# Mutating a minibinder against ribosomal RNA small subunit methyltransferase A

Target, bacterial ribosomal RNA small subunit methyltransferase A: MEPSVDLFPSPHEYFRNHPGRPRKRLGQHFLAQPKTAEKIVEAAAVKPHDVVVEVGPGLGALTAHLVGRCARLHLVELDRDLVAFLAQRLASLGERVRLHAQDVLLFDWDHCVEEAGRPLVVVGNLPYNISSPLIFRLLENRRRIDRGVFMVQREVGERLTAGPGTKDYGVLSVLLSLYASVESLFTVGPKQFYPPPKVDSLVVRFSFLDREPDVDLEDVRRVVNAVFQKRRKTLANGLKGAVPMGGEALRRAILRAGLDPQDRPERIPPASFVDLVRALKSESP

Starting binder: MKKKKKKYPIEIYFPPKDPNDEDIVEEFTELLKDLLSDDDDSDEVVLKPFKDERGRPQLLVEIYR

Folding the sequences together gives this model.
Amino acid sequence: MEPSVDLFPSPHEYFRNHPGRPRKRLGQHFLAQPKTAEKIVEAAAVKPHDVVVEVGPGLGALTAHLVGRCARLHLVELDRDLVAFLAQRLASLGERVRLHAQDVLLFDWDHCVEEAGRPLVVVGNLPYNISSPLIFRLLENRRRIDRGVFMVQREVGERLTAGPGTKDYGVLSVLLSLYASVESLFTVGPKQFYPPPKVDSLVVRFSFLDREPDVDLEDVRRVVNAVFQKRRKTLANGLKGAVPMGGEALRRAILRAGLDPQDRPERIPPASFVDLVRALKSESP
Amino acid sequence: MKKKKKKYPIEIYFPPKDPNDEDIVEEFTELLKDLLSDDDDSDEVVLKPFKDERGRPQLLVEIYR
Repeated sequence: MEPSVDLFPSPHEYFRNHPGRPRKRLGQHFLAQPKTAEKIVEAAAVKPHDVVVEVGPGLGALTAHLVGRCARLHLVELDRDLVAFLAQRLASLGERVRLHAQDVLLFDWDHCVEEAGRPLVVVGNLPYNISSPLIFRLLENRRRIDRGVFMVQREVGERLTAGPGTKDYGVLSVLLSLYASVESLFTVGPKQFYPPPKVDSLVVRFSFLDREPDVDLEDVRRVVNAVFQKRRKTLANGLKGAVPMGGEALRRAILRAGLDPQDRPERIPPASFVDLVRALKSESP
Repeated sequence: MKKKKKKYPIEIYFPPKDPNDEDIVEEFTELLKDLLSDDDDSDEVVLKPFKDERGRPQLLVEIYR
């Protein structure tokens, strides 16, 4: 396939001809470095049979490296001016691309995978304000997604890959380590974006695991959210009122899971939360 | 529009049922017409509403050369 990079202007060229500014509420920071965009797409290892969903294509930095490389390309973009821009550019290529002018958090992954007949590949430069909610949506749809490559704020990416006992360990760390293999690939500095964000970005790669813990995601999510609600809470304090059981039953469940009610969640391995969820269900009538 | 016949179909999908469903397709058609009002291009662009498999209005962009 011939490269289509020439059809997508740099962010500076675009805004010179389209007076306006990136929308702050949408978290718009446009990647301006074609080589970085290429590296991100290469990390997804897209094959001709893949069906790819690109989240937040913006001005097409990643899109330029995806068109013509997969069986179907879906672009999910909330900014209507950008959707119109992308439609214009993509129509001249003669490639069948589907544009979804919508919030990605509302995207119908189930319908998309049914049409594709195979799990999806997801890529994106994730807007500042939706990275965490989107990660949770991907977890909910993990059976519909084969793998993903995302550029996120560095803080978010460090949280996704953090182990127990570290500053960044939290809800996302626990949940992703139970359901996915997540790998940090490389850092991208603010100067590679227009407008430059305030912090570095991190490119991460996801592959969802074939084997999952023998507990419901929603049960694990509820428990983990409860214990991480405030950093200084113990397991017992974090779960108080968050699960339907009295204090004695709660204490027994924590001890049965091999944990101390006074333990801090920051030091507890992800697998132990599975044991905790299992124990909580056993104590509940 | 029975001229040189090449189609460059781009499908634009909008969110399901919100208060602005009818207006969103029309509004977007006008935006796209403005963007596609070319300065030196002889391409003919046809914008067609269509209904997807769930009956929701969407927009098809065809380009003829």

All structures and binding outcomes here were predicted by computation, and none was measured.

## Round 1: E11->L/L32->G

E11->L/L32->G was expected to weaken the complex relative to the starting binder. The binder's strand residue E11 had formed a salt bridge with target R98 and a backbone hydrogen bond with target L99, while its helix residue L32 lay against target A84. The variant could not be placed reliably. Glycine removes a hydrophobic side chain and tends to destabilize helices, but neither mutation was isolated.

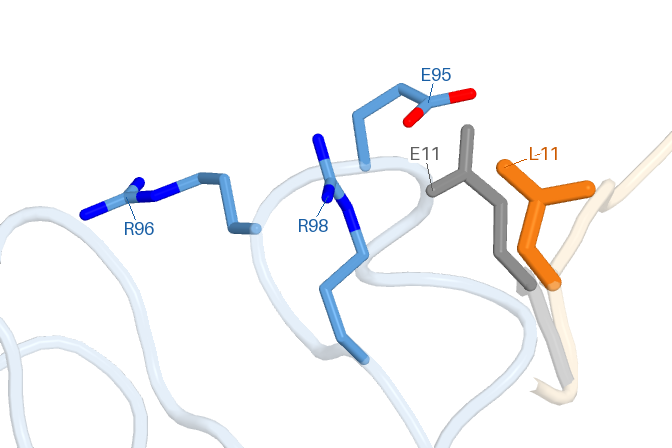
E11->L near target E95, R96 and R98, with the old side chain gray, the new one orange and target residues blue. Here and below, any dashes link polar atoms that lie close in one sampled model; the text follows the consensus of the predictions, so the two can differ.

## Round 2: I10->F/F14->L

With I10->F/F14->L introduced, predicted affinity fell. Binder I10 had nestled among target L90, A91 and L99, and binder F14 had rested on target A101. No dependable pose emerged. A ring may have crowded the first site, or leucine may have underfilled the second.

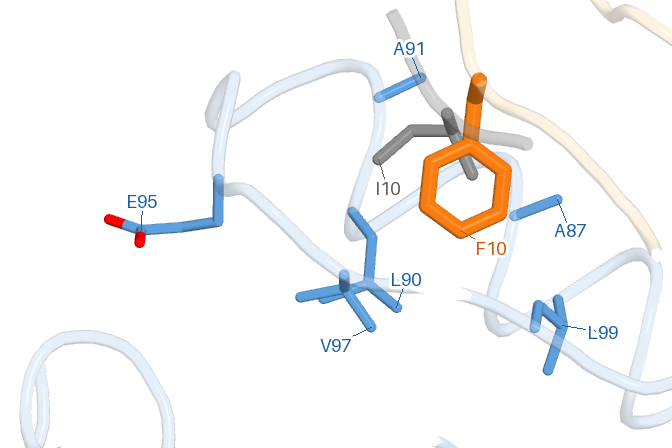
I10->F with target A87, L90, A91, E95, V97 and L99.

## Round 3: L35->T

When the binder carried L35->T, its predicted affinity held about steady. Leucine had reached from the helix to target A84 and Q88, which the shorter threonine only grazed, and binder E53 lost its hydrogen bond to target H111. These contacts apparently mattered little at this stage. The starting design was retained.

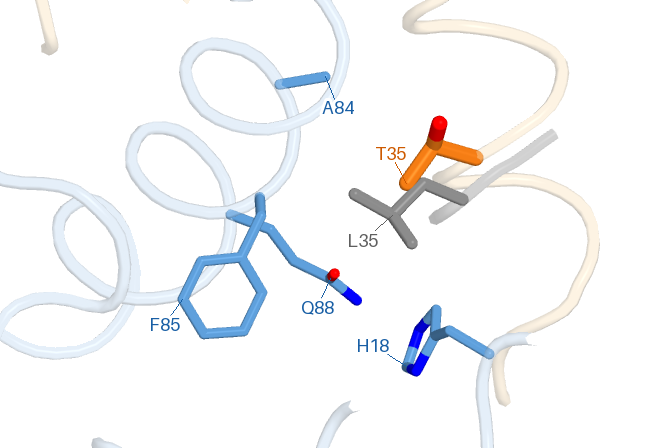
L35->T with target H18, A84, F85 and Q88.

## Round 4: Y13->H/D38->G

Computed affinity after Y13->H/D38->G improved, making this the best design so far. Histidine preserved tyrosine's packing against target R98 and H100 and its backbone pairing with target L99 and A101, while adding a hydrogen bond to R98. Binder I12 also gained contact with target V83. Binder position 38 had no lasting contact either way. A smaller, polar ring plausibly suited the target's strand, though the credit belonged to the pair.

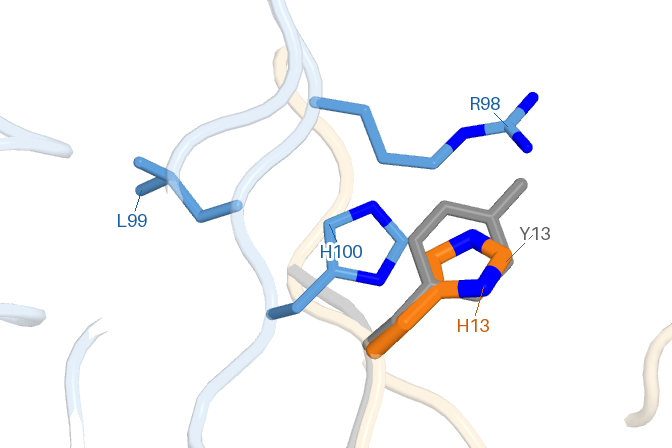
Y13->H with target R98, L99 and H100.

## Round 5: G38->S

The binder bearing G38->S was predicted to engage the target about as tightly as the best design so far. Neither residue at this helix position made steady contact, consistent with the lack of effect. Glycine stayed.

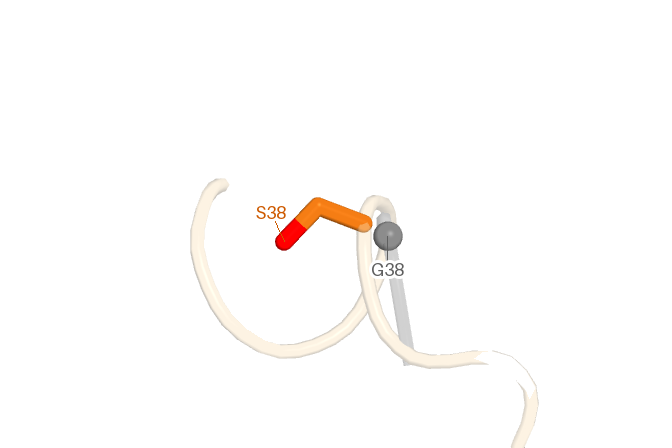
G38->S, with no target residue close enough to draw.

## Round 6: E11->L/E53->D

E11->L/E53->D was expected to weaken the complex greatly. Binder E11 had paired with target R98, and the binder's loop residue E53 had hydrogen-bonded to and leaned on target H111. Leucine cannot form a salt bridge, and aspartate has less reach than glutamate. Without a trustworthy pose or a single mutant, however, the cause remained open.

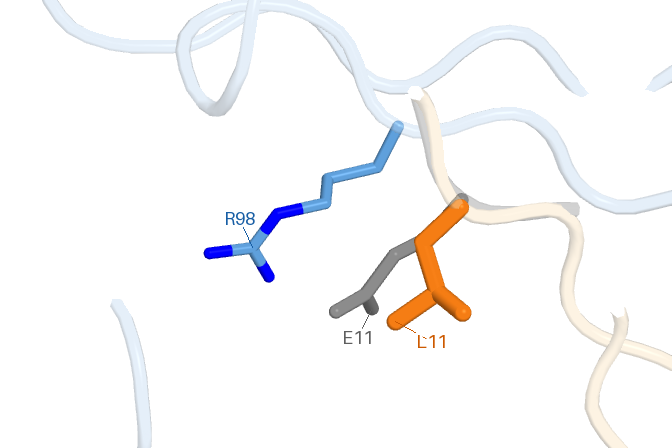
E11->L beside target R98.

## Round 7: E26->D/S37->A

With E26->D/S37->A introduced, modelled affinity fell. Neither helix position steadily touched the target before or after, so the contacts did not explain the loss. Aspartate's poorer helix propensity was one possible factor.

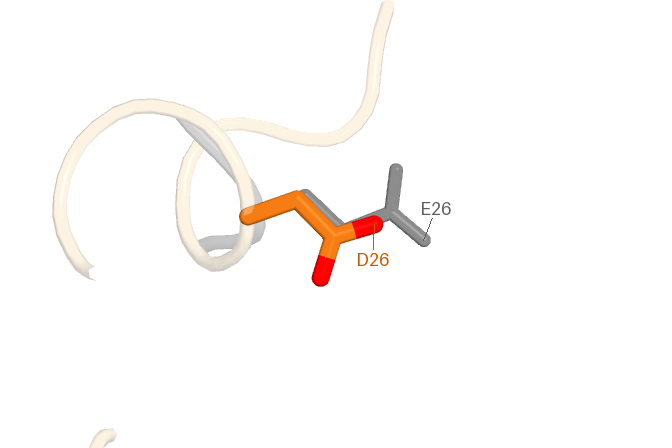
E26->D, with no target residue close enough to draw.

## Round 8: P9->S/D39->E

When the binder carried P9->S/D39->E, its predicted affinity rose sharply, and this became the best design so far. Serine, like proline, merely brushed target A91 and G94. In the binder's loop, D39 had hydrogen-bonded to target Q88, whereas E39 found no steady partner. Binder L35 gained packing against target H18. These changes hardly explained so large a gain. Replacing proline may have relaxed the binder's strand, but that mutation was not tested alone.

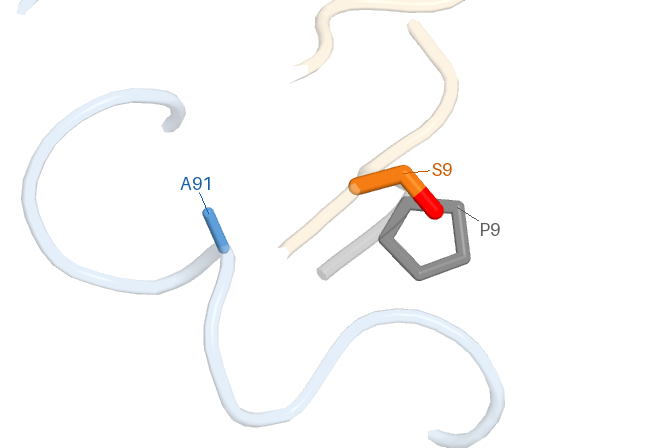
P9->S beside target A91.

## Round 9: D41->T

Computed affinity after D41->T improved, and the mutation joined the best design so far. Neither loop residue held a target contact, so the effect was probably indirect. Binder L35 left target A84, packed against target Q88 and gained a backbone hydrogen bond to target H18, which binder E39 now also touched. Binder H13 lost its hydrogen bond to target R98. Removing a charge from this acidic loop may have helped it and the helix end settle against the target.

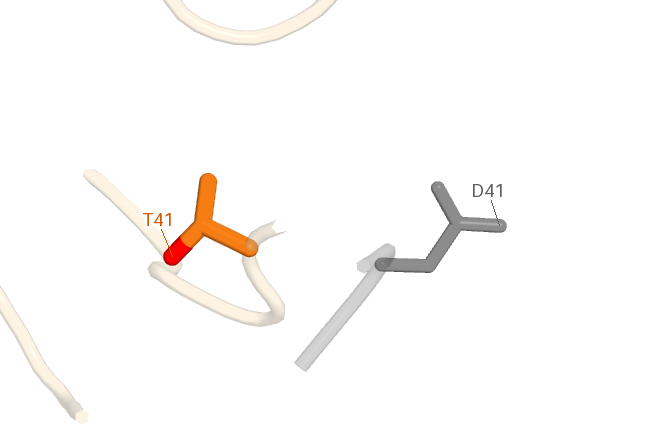
D41->T, with the old binder laid onto the new pose and no target residue close enough to draw.

## Round 10: E11->I/L31->R

The binder bearing E11->I/L31->R was predicted to engage the target far less tightly than the best design so far. Isoleucine gave up the salt bridge to target R98 and only skimmed target L99. Binder L31 had packed against target R80, D81 and A84, and arginine traded this for a salt bridge to D81. Target R80 also lost its packing with binder F14 and E27 and its salt bridge with binder D18. The new ion pair apparently could not offset the combined losses.

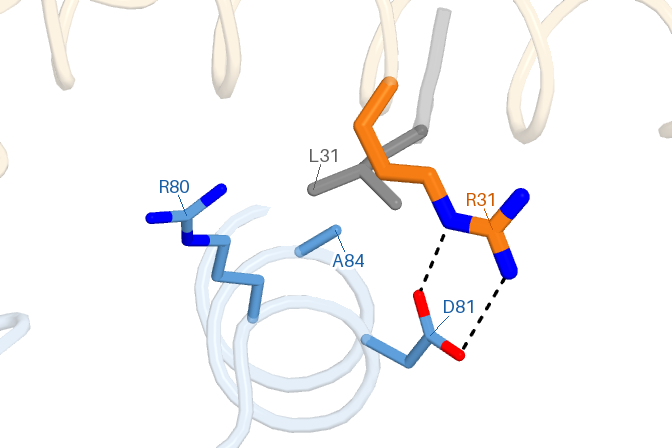
L31->R with target R80, D81 and A84.

## Round 11: L31->K

L31->K was expected to weaken the complex. Lysine still touched target R80 and formed a salt bridge to target D81, but it lost target A84 and approached the like charge of target R23. Binder F14, D18 and E27 shed the same R80 contacts as in round 10. Despite small gains at binder H13 and L35, a positive charge here seemed to disturb the cluster around R80.

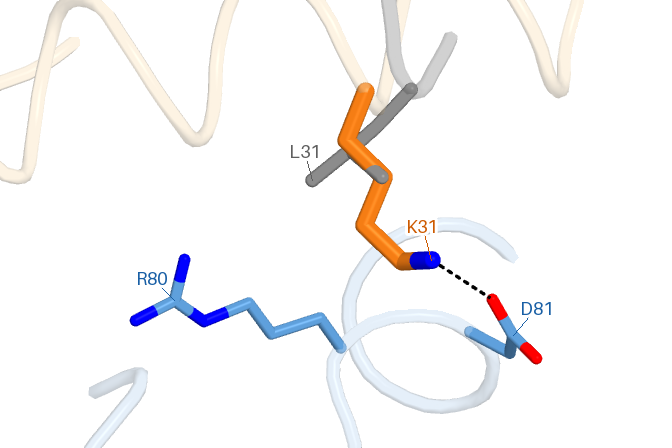
L31->K with target R80 and D81, the old binder laid onto the new pose.

## Round 12: E11->I

With E11->I introduced alone, predicted affinity held about steady, and E11 was retained. The salt bridge to target R98 and backbone bond to target L99 disappeared. Binder I10 also left L99, while binder I12 gained target A87. The salt bridge thus appeared dispensable, perhaps because isoleucine suits a strand well. This suggested that the loss in round 10 depended on L31->R, alone or in combination.

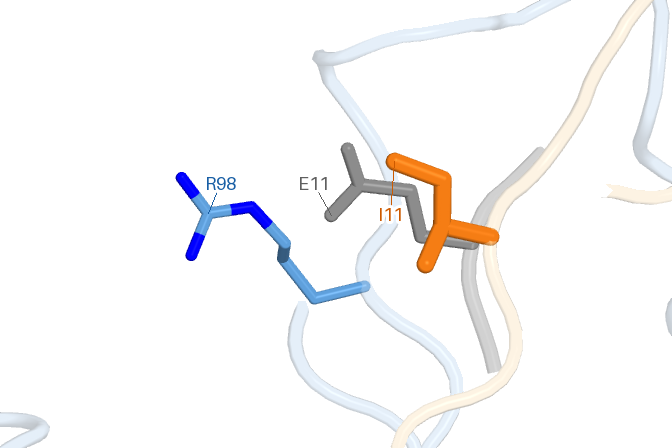
E11->I beside target R98.

## Round 13: I12->T/R65->F

When the binder carried I12->T/R65->F, its predicted affinity fell steeply. Binder I12 had packed against target V83 and L99, and binder R65 had hydrogen-bonded to the backbone of target Q88. The variant had no reliable pose. Threonine brings a hydroxyl to a hydrophobic patch, and phenylalanine's side chain cannot donate that hydrogen bond, so either could have contributed.

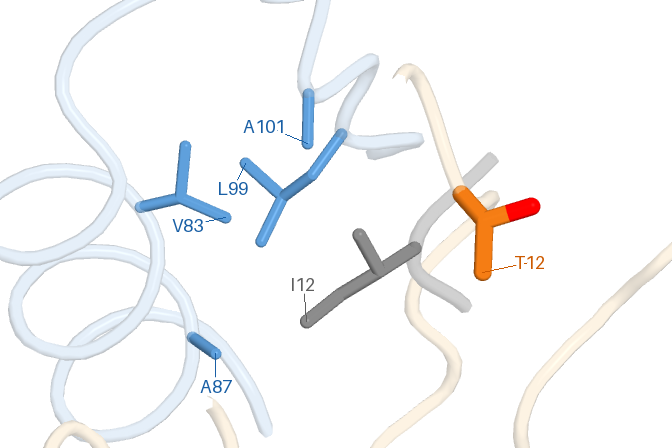
I12->T with target V83, A87, L99 and A101, the variant laid onto the earlier design's pose.

## Round 14: E39->G

Computed affinity after E39->G was reduced. In the best design so far, binder E39 lay against target H18 and formed a salt bridge with target R89, and glycine did neither. Binder L35 regained target A84 but lost its backbone bond to H18. The salt bridge from binder D34 to target R21 and the packing of binder F14 on target R80 also vanished. The long acidic side chain probably helped anchor this end of the helix.

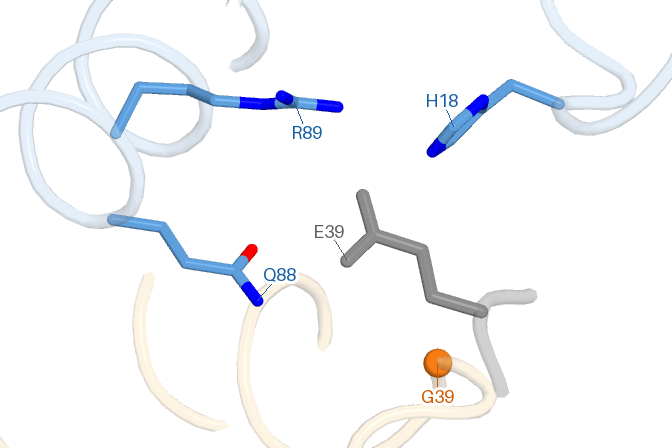
E39->G with target H18, Q88 and R89.

## Round 15: L31->R/G38->S

The binder bearing L31->R/G38->S was predicted to engage the target about as tightly as the best design so far, which it did not replace. R31 formed a salt bridge with target D81 and, unlike in round 10, kept contact with target R80. Where glycine had only grazed target N17 and H18, S38 hydrogen-bonded to the N17 backbone and to H18. Binder H13 regained its bond to target R98, but binder D18 and D34 lost their salt bridges and L35 its backbone bond. The gains may have balanced the losses.

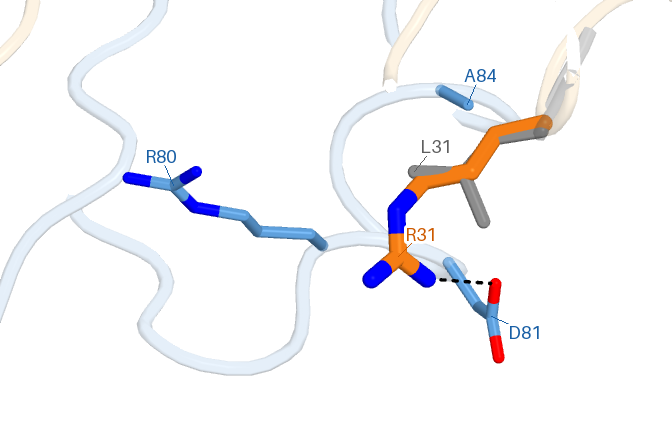
L31->R with target R80, D81 and A84.

## Round 16: G38->S/D43->E

G38->S/D43->E was expected to weaken the complex. This time S38 found no steady partner, so its bonds in round 15 seemed to depend on context. Binder E43 kept aspartate's hydrogen bond to target Q88, and binder H13 again bonded to target R98. Yet binder F14, D18 and E27 each lost a contact with target R80. The longer loop side chain might have shifted the binder, although it was not tested alone.

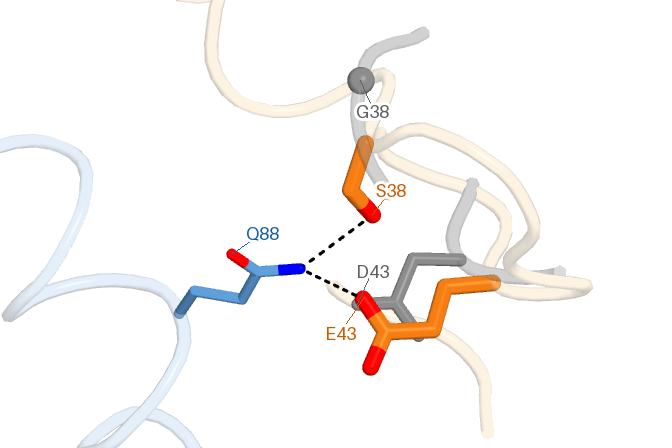
G38->S/D43->E near target Q88, with the old binder laid onto the new pose.

## Round 17: F28->V

With F28->V introduced, modelled affinity fell. The binder's phenylalanine had spanned target R80, V83 and A84, whereas valine reached only R80. Binder F14 and D18 lost R80, and binder D34 lost target R21. New contacts from binder S9, I12 and I24 did not compensate, suggesting that this site needed the ring's bulk.

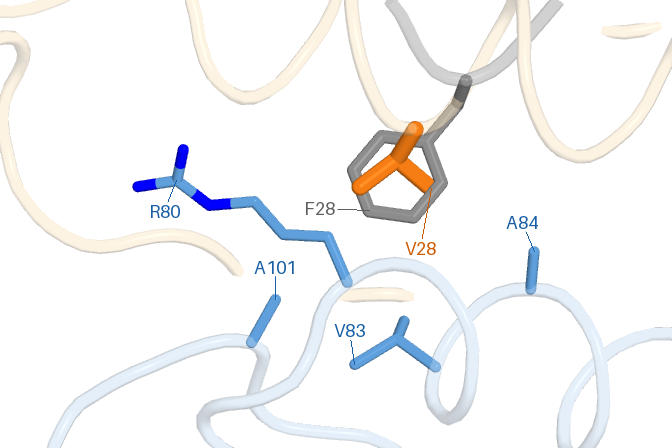
F28->V with target R80, V83, A84 and A101.

## What the target wants

The best design overall came from round 9 and carried P9->S/Y13->H/D38->G/D39->E/D41->T. It had a confidently modelled interface and was predicted to bind far better than the starting binder.

Final binder: MKKKKKKYSIEIHFPPKDPNDEDIVEEFTELLKDLLSGEDTSDEVVLKPFKDERGRPQLLVEIYR

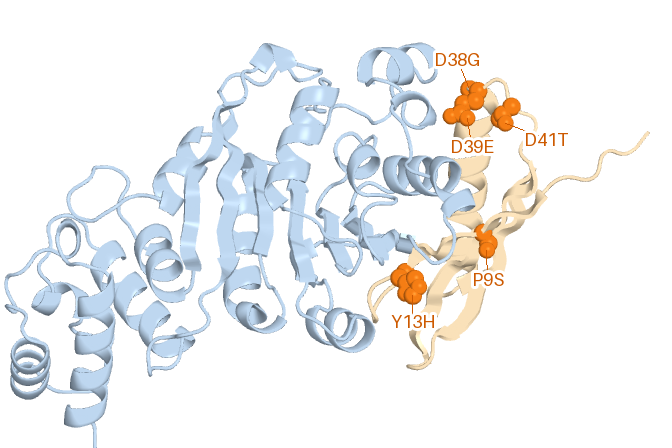
The final complex, with the target pale blue, the binder pale orange and side chains that differ from the start as orange spheres.

The predictions favored a binder strand paired with the backbone of target L99 and A101, with histidine at binder position 13 lying over target R98 and H100. Binder I10 and I12 supplied branched hydrophobic side chains to the patch formed by target V83, A87, L90, A91, V97 and L99, and paired mutations that changed either fared poorly. Binder position 11 accepted glutamate or isoleucine.

On the binder's helix, the predictions favored a large aromatic residue at 28 and leucine at 31, covering target R80 and A84. Acidic side chains met the target's arginines: binder D18 and E27 at R80, D34 at R21 and E39 at R89. Away from direct contact, threonine was preferred to aspartate at binder position 41.

The predictions argued against shrinking binder F28, removing the E39 side chain or loosening the cluster around target R80. A positive charge at binder position 31 gained a salt bridge to target D81 each time, yet no design carrying one was predicted to bind better.